Side-chain replacements in a nanobody designed against an FkbM family methyltransferase

The target, an FkbM family methyltransferase from Pseudomonadota (possibly one domain of it): MWLTEALAATLRPGMVFADVGANLGYFTLLAADLVGSQGRVHAFEPNPPIAGRLRRSVQVNGFAERVSLHECGLSDV

The starting nanobody: QVQLQESGGGLVQPGGSLRLSCAASGTIVSRNIMGWYRQAPGKERELVASIFPLGGTLYAESVEGRFTISRDNVKNTLYLQMNSLKPEDTAMYYCRDDNSNSWGQGTQVTVSS

Predicted starting complex, target first:
């Protein structure tokens, strides 16, 4: 809820965002929408079935070039 | 003051289609994060679909490929096209403006043979 308002208020075209524990991808996809084609979103989701669904959502939205999906937690990098 | 009014619900047989509408005032549908949520008896309200300010979308896995969220900027209206309806889709459907945390009162969808 409040995170949604914060992201909508702060993300701008060209920004870089990191989504830790991306889950269903609401915030990953919101961020990708807001940062635009010149921005970058790094999404971290260690659960393979969940990451697979997120990857599909990224692809069908045409966000593949702006979203880097990492099937791991931040401690793995 | 944001006001959201859903319509288009009803009784339909399995395999049928419905289109839900959400007429909005006090907010701009094309600039906000808009969504459809649903709540079946005895269950928690769940996200069905979202549309983001620049047109990105997210669907629940259970409705992907069958439901389509869209909006009409001239009419300031949010839509949900529901195809291939199943009994499991029976629920009260709510329109939400995520930016303002505003909800409509809901429209009932009942899928029954």
């Amino acid at each position: 809820m409040w995170l949604t308002e914060a992201l909508a208020a702060t993300l701008r075209p060209g920004m870089v965002f990191a989504d830790v524990g991306a889950n269903l991808g609401y915030f990953t996809l919101l961020a990708a929408d807001l940062v635009g084609s010149q921005g970058r979103v790094h999404a971290f989701e260690p659960n393979p079935p969940i990451a697979g669904r997120l990857r599909r959502s990224v692809q069908v939205n045409g966000f593949a070039e702006r979203v880097s999906l990492h099937e791991c937690g931040l401690s793995d990098v | 003051q944001v006001q959201l009014q859903e319509s288009g619900g009803g009784l339909v047989q399995p395999g049928g289609s419905l289109r839900l509408s959400c007429a909005a005032s006090g907010t701009i549908v094309s600039r906000n994060i808009m969504g459809w949520y649903r709540q079946a008896p005895g269950k928690e309200r769940e996200l069905v679909a979202s549309i983001f300010p620049l047109g990105g979308t997210l669907y629940a896995e259970s409705v992907e490929g069958r439901f389509t969220i869209s909006r009409d900027n001239v009419k300031n209206t949010l839509y949900l096209q529901m195809n291939s309806l199943k009994p499991e889709d029976t629920a009260m459907y709510y329109c939400r403006d995520d930016n303002s945390n505003s909800w409509g009162q809901g429209t009932q969808v009942t899928v029954s043979s």

Residues are numbered sequentially along each chain, without an antibody numbering scheme. All structures and changes in binding are computational predictions, not measurements.

The site is mostly helical, comprising target Thr4, Tyr26, Leu29, Leu30, Asp33, Leu34, Arg53 and Asn61, with Leu24, Gly25 and Phe63 in nearby loops. The nanobody engages it mainly through CDR2, whose backbone hydrogen-bonds to target Asp33 and Asn61. Framework Glu61 and Glu64 form salt bridges with target Arg53 and Arg56, respectively. Every replacement is made in the nanobody, on the running best, which is initially the starting sequence.

The first design is G56A/D98N. Gly56 in CDR2 makes a backbone hydrogen bond to target Asp33, and Asp98 in CDR3 hydrogen-bonds to target Tyr26. The pair is predicted to reduce affinity and is discarded. Ala56 keeps its bond and adds packing against target Asp33 and Phe63, while Asn98 only grazes target Thr4 and Tyr26. The lost bond to Tyr26 may matter, but the two effects cannot be separated here.

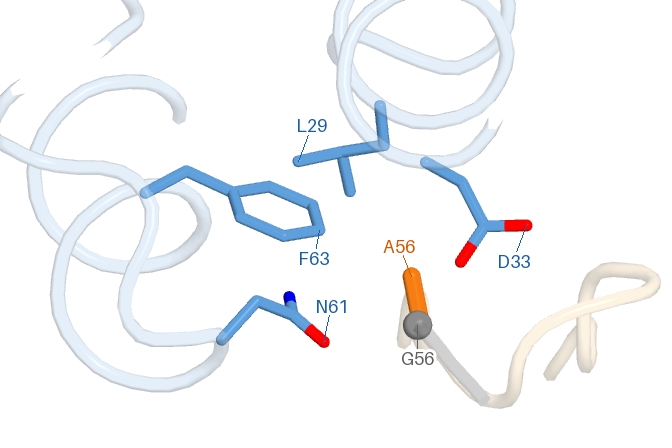
G56A near target Leu29, Asp33, Asn61 and Phe63, with the old side chain in gray, the new one in orange and target residues in blue. The close-ups each come from a single predicted structure, whose polar contacts are dashed; some don't hold up in repeat predictions, and the text doesn't count them.

F52Y adds a hydroxyl to CDR2 Phe52, which lies against target Tyr26, Leu29, Leu30 and Asp33. Our model estimates that it greatly diminishes binding. No reliable bound structure emerges, possibly because the hydroxyl is hard to accommodate on this largely nonpolar surface.

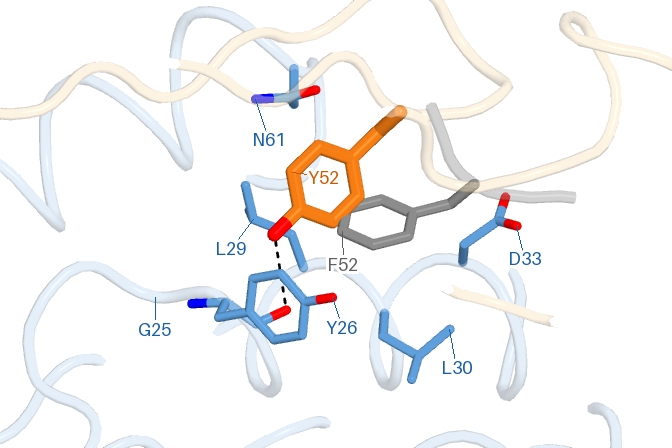
F52Y with target Gly25, Tyr26, Leu29, Leu30, Asp33 and Asn61.

F52I puts a branched aliphatic group on the same patch. This variant should bind much less tightly than the running best. Its placement is also uncertain, which suggests that hydrophobicity is insufficient without the reach and flat face of the ring.

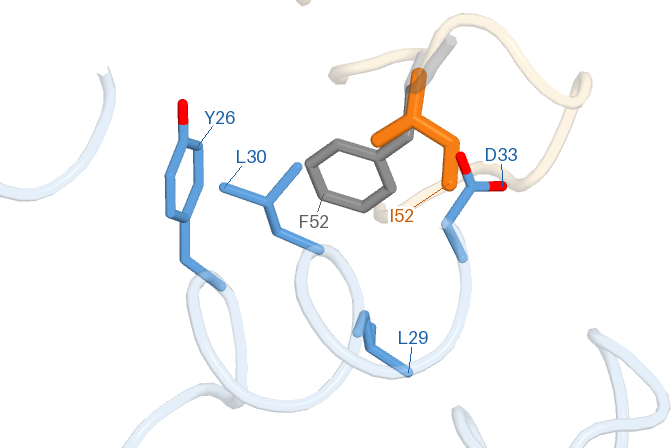
F52I laid onto the earlier design's pose, with target Tyr26, Leu29, Leu30 and Asp33.

G56A/L58F revisits Gly56, bonded to target Asp33, and enlarges CDR2 Leu58, which rests on target Tyr26 and Leu29. If tested, it is predicted to come out ahead, and it becomes the running best. Ala56 again touches target Asp33 and Phe63. Phe58 retains the leucine's partners and extends to target Leu24 and Gly25, while framework Leu47 now meets target Tyr26. Broader nonpolar coverage probably helps, although this design alone cannot apportion the credit.

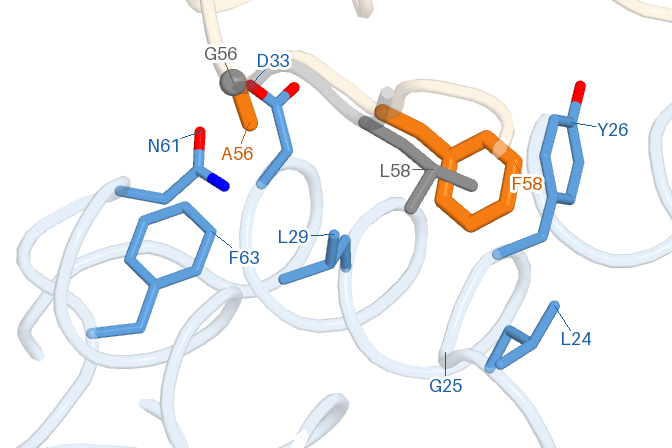
L58F and G56A with target Leu24, Gly25, Tyr26, Leu29, Asp33, Asn61 and Phe63.

F52M substitutes a flexible chain for the ring on target Tyr26, Leu29, Leu30 and Asp33. The computed effect is unfavorable. Met52 reaches the same residues, so the contacts do not explain the loss, though a rigid ring may fit them more snugly.

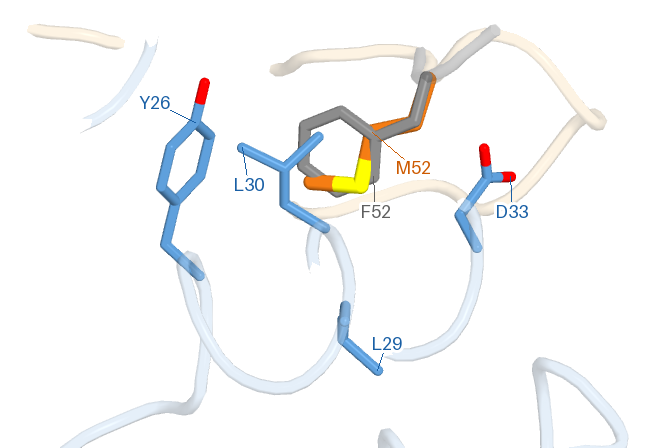
F52M with target Tyr26, Leu29, Leu30 and Asp33.

L54A/F58D shortens CDR2 Leu54, which packs against target Asp33 and bonds to it through the backbone, and puts a charge in place of the ring covering target Leu24, Gly25, Tyr26 and Leu29. The predicted classification is strongly affinity-reducing. The complex cannot be modelled with confidence. Burying a carboxylate at 58 would be costly, but lost packing at 54 may also contribute.

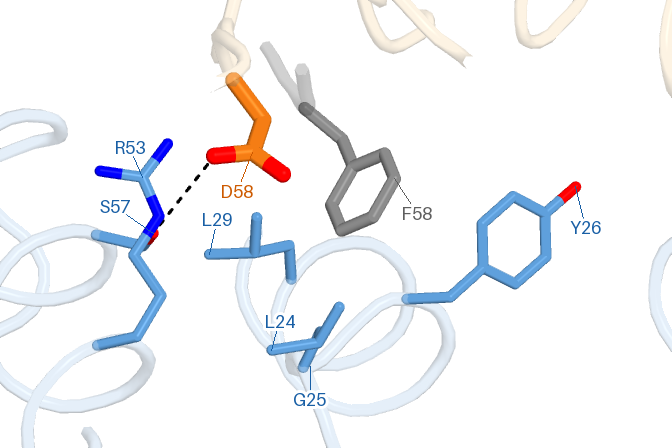
F58D with target Leu24, Gly25, Tyr26, Leu29, Arg53 and Ser57.

L54I exchanges the leucine beside target Asp33 for its isomer. Our model estimates a large loss of binding and finds no dependable pose. Branching next to the backbone may disturb the loop shape that presents hydrogen bonds to Asp33.

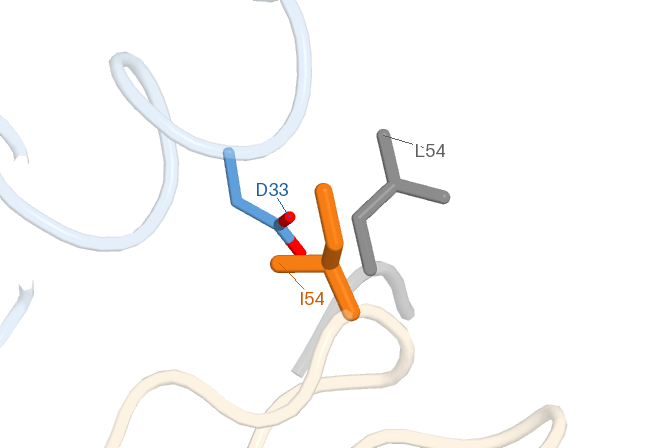
L54I with target Asp33.

F58N places a small amide where the ring spans target Leu24, Gly25, Tyr26 and Leu29. The variant should bind far less tightly than the running best. Its binding mode is unresolved, and the likely cost is the loss of nonpolar coverage, even with no charge introduced.

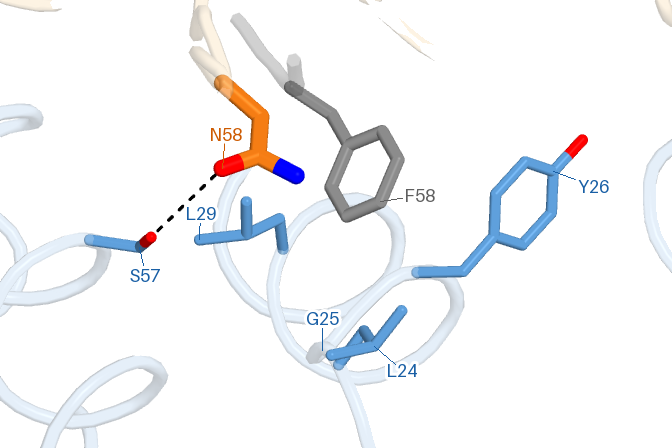
F58N with target Leu24, Gly25, Tyr26, Leu29 and Ser57.

F52Y/L54E alters both the ring on target Tyr26, Leu29, Leu30 and Asp33 and the leucine against Asp33. In a test, it would be expected to fall behind the running best. Tyr52 hydrogen-bonds to the backbone of target Tyr26 instead of packing on that residue, and keeps its other partners. Glu54 preserves the leucine's contacts. Tyrosine can thus be accommodated in this setting, but burying its hydroxyl, or bringing a second acid near Asp33, may outweigh the new bond.

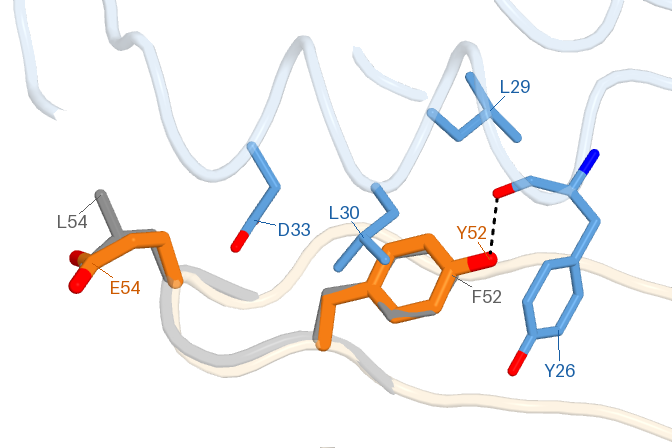
F52Y and L54E with target Tyr26, Leu29, Leu30 and Asp33.

F52Y/F58I changes both CDR2 rings, which share target Tyr26 and Leu29. The predicted effect is highly unfavorable. No trustworthy complex is obtained, and either replacement could be responsible.

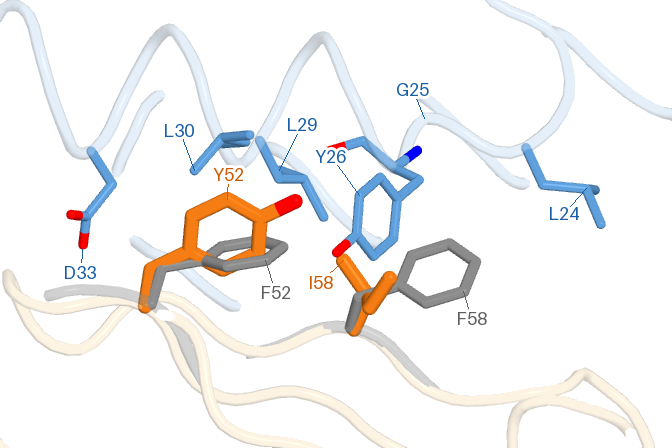
F52Y and F58I laid onto the earlier design's pose, with target Leu24, Gly25, Tyr26, Leu29, Leu30 and Asp33.

P53L replaces CDR2 Pro53, which in the running best only brushes target Leu30, Asp33 and Leu34. It is computed to be affinity-reducing. Leu53 gains a backbone hydrogen bond to target Asp33 but no packing. Proline's value may lie in stiffening the loop.

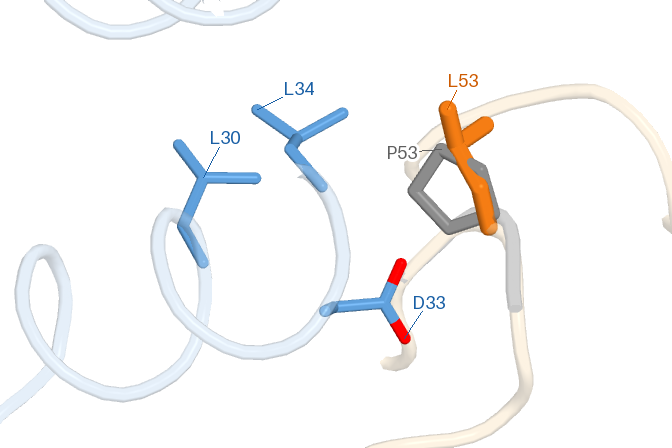
P53L with target Leu30, Asp33 and Leu34.

L54D introduces a short acid where leucine leans on target Asp33. Our model estimates that binding drops sharply. The nanobody has no well-defined position, plausibly because a carboxylate held close to the backbone repels Asp33, whereas the longer glutamate has more room to turn away.

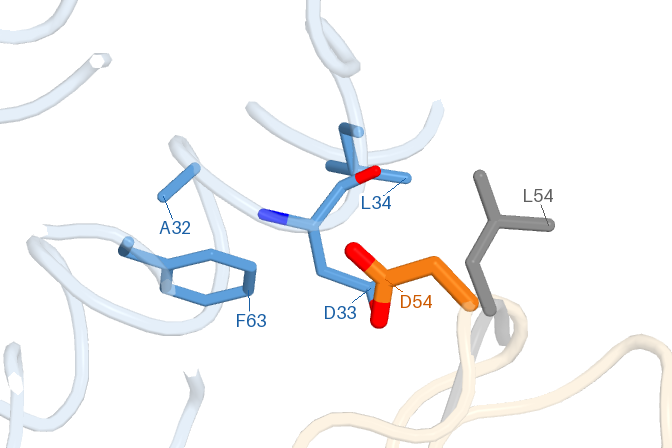
L54D laid onto the earlier design's pose, with target Ala32, Asp33, Leu34 and Phe63.

F58I, now alone, removes the ring from target Leu24, Gly25, Tyr26 and Leu29. It should bind much more weakly than the running best. The modelled arrangement is unreliable, and a compact hydrophobe is probably too small to span this patch.

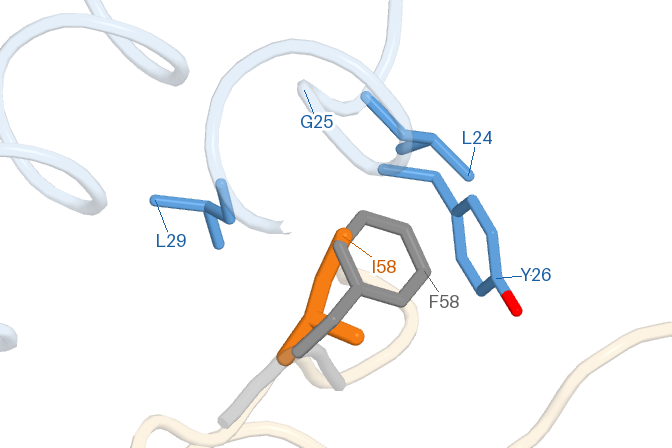
F58I with target Leu24, Gly25, Tyr26 and Leu29.

L54D/F58N makes polar both the leucine at target Asp33 and the ring at target Leu24, Gly25, Tyr26 and Leu29. If tested, it is expected to finish far behind. As with each replacement singly, no convincing pose is found, so neither appears to rescue the other.

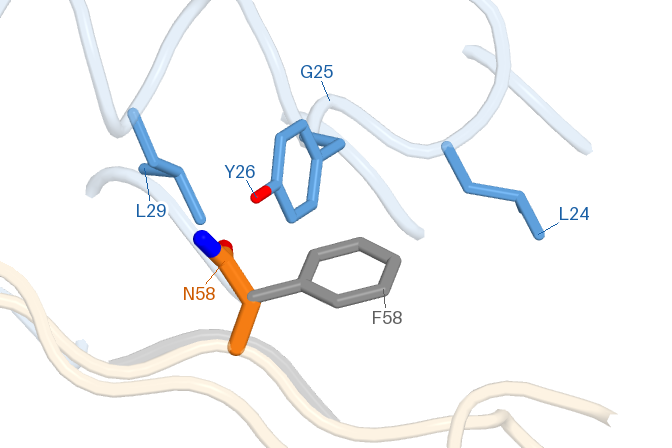
F58N laid onto the earlier design's pose, with target Leu24, Gly25, Tyr26 and Leu29.

D98N neutralizes CDR3 Asp98, which in the running best has only glancing contact with target Thr4 and Tyr26. The predicted effect is favorable, and this design becomes the running best. Asn98 packs against target Thr4. The aspartate's original hydrogen bond is already absent here, so shedding a poorly paired charge may be a net gain. That could explain the contrast with G56A/D98N, which is compared with a design that still has the bond.

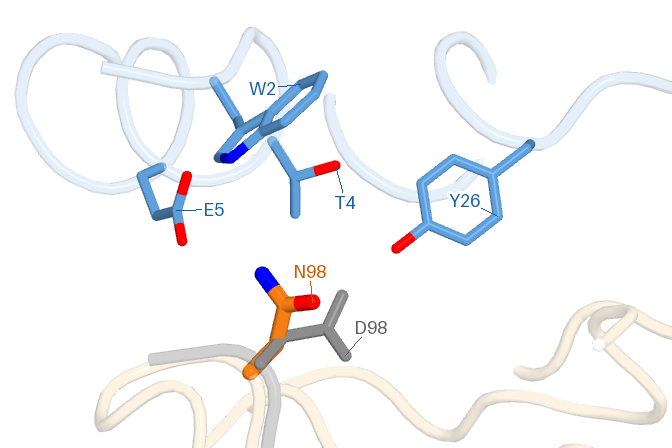
D98N with target Trp2, Thr4, Glu5 and Tyr26.

I33M lengthens CDR1 Ile33, now in contact with target Thr4 and Leu30. It is classified by prediction as affinity-reducing. Met33 keeps both partners and adds target Tyr26, so the contacts give no explanation. Its greater flexibility is one possible cost.

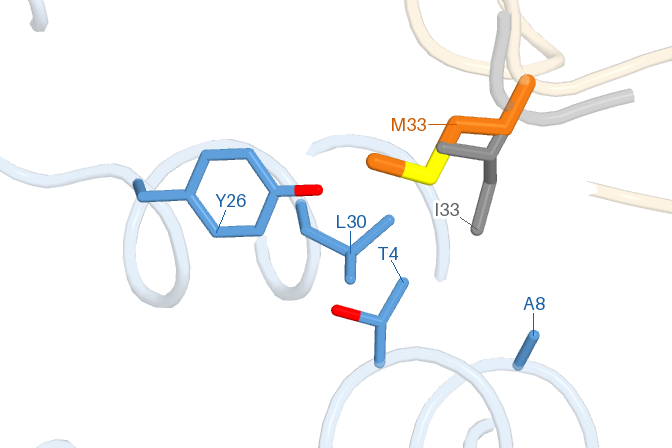
I33M with target Thr4, Ala8, Tyr26 and Leu30.

T57R replaces CDR2 Thr57, whose backbone hydrogen-bonds to target Asn61. Our model estimates essentially no change in binding, and threonine is retained. Arg57 makes the same bond and nothing more, suggesting that the side chain matters little.

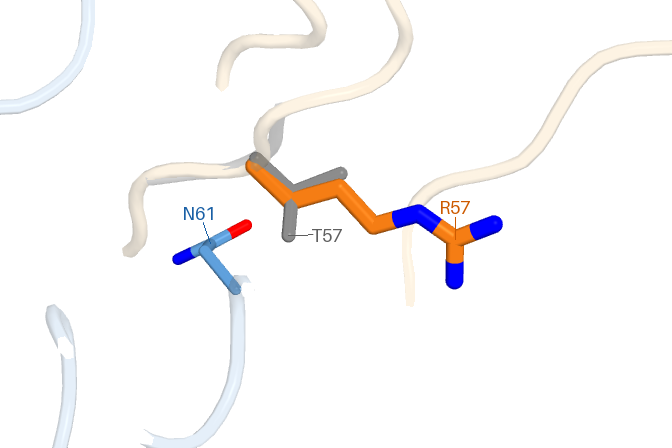
T57R with target Asn61.

L54Q puts a neutral amide in place of the leucine that packs on and bonds to target Asp33. This variant should bind more tightly than the running best, and it takes over that role. The contacts are unchanged and do not account for the gain. Glutamine may suit an acidic neighbor because it is polar without repelling it, and it lacks isoleucine's branch near the backbone.

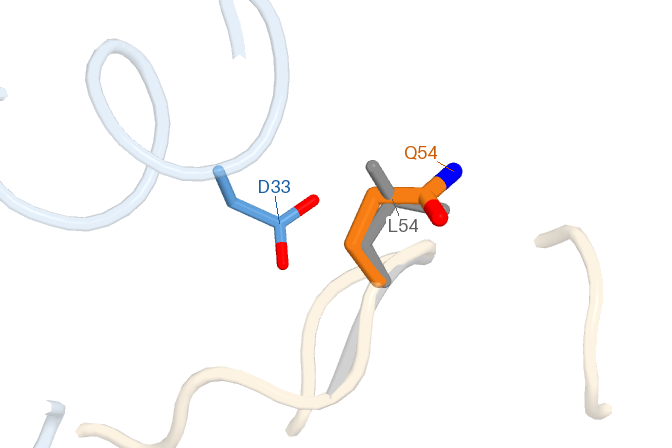
L54Q with target Asp33.

F58L restores the original leucine in place of the ring on target Leu24, Gly25, Tyr26 and Leu29. If tested, it is predicted to come out far behind the running best. Leu58 holds target Tyr26 and Leu29 but loses Leu24 and Gly25. This single reversion isolates the value of Phe58 and suggests that it comes from reaching the target loop.

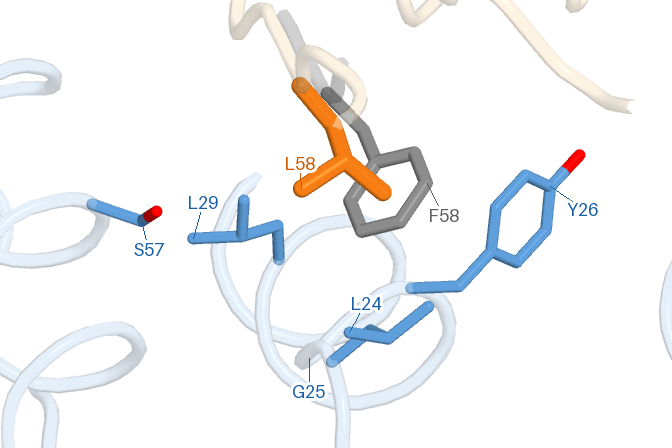
F58L with target Leu24, Gly25, Tyr26, Leu29 and Ser57.

The best design overall carries L54Q/G56A/L58F/D98N. It is predicted to bind far better than the starting nanobody, with a confidently modelled interface.

Its sequence is: QVQLQESGGGLVQPGGSLRLSCAASGTIVSRNIMGWYRQAPGKERELVASIFPQGATFYAESVEGRFTISRDNVKNTLYLQMNSLKPEDTAMYYCRDNNSNSWGQGTQVTVSS

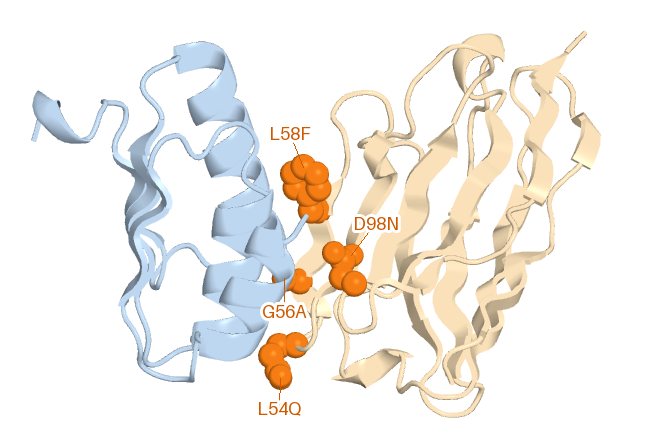
The whole final complex, with the target in pale blue, the nanobody in pale orange and side chains that differ from the start as orange spheres.

For this target, the predictions favor phenylalanine at nanobody positions 52 and 58, covering the surface around target Tyr26 and Leu29 and extending to Leu30 on one side and Leu24 and Gly25 on the other. They disfavor every alternative tried at either position, whether aliphatic, polar or charged. They also favor a CDR2 backbone that bonds to target Asp33 and Asn61, with proline at 53 and a long, neutral glutamine at 54, where isoleucine and aspartate are best avoided. Position 57 accepts threonine or arginine. Ala56 adds contact with target Phe63, although its own contribution is never isolated. Near target Thr4, isoleucine is preferred to methionine at 33, and asparagine to aspartate at 98 once Ala56 and Phe58 are present. Framework Leu47 against target Tyr26 and the salt bridge from Glu61 to target Arg53 complete the modelled interface, but neither is varied.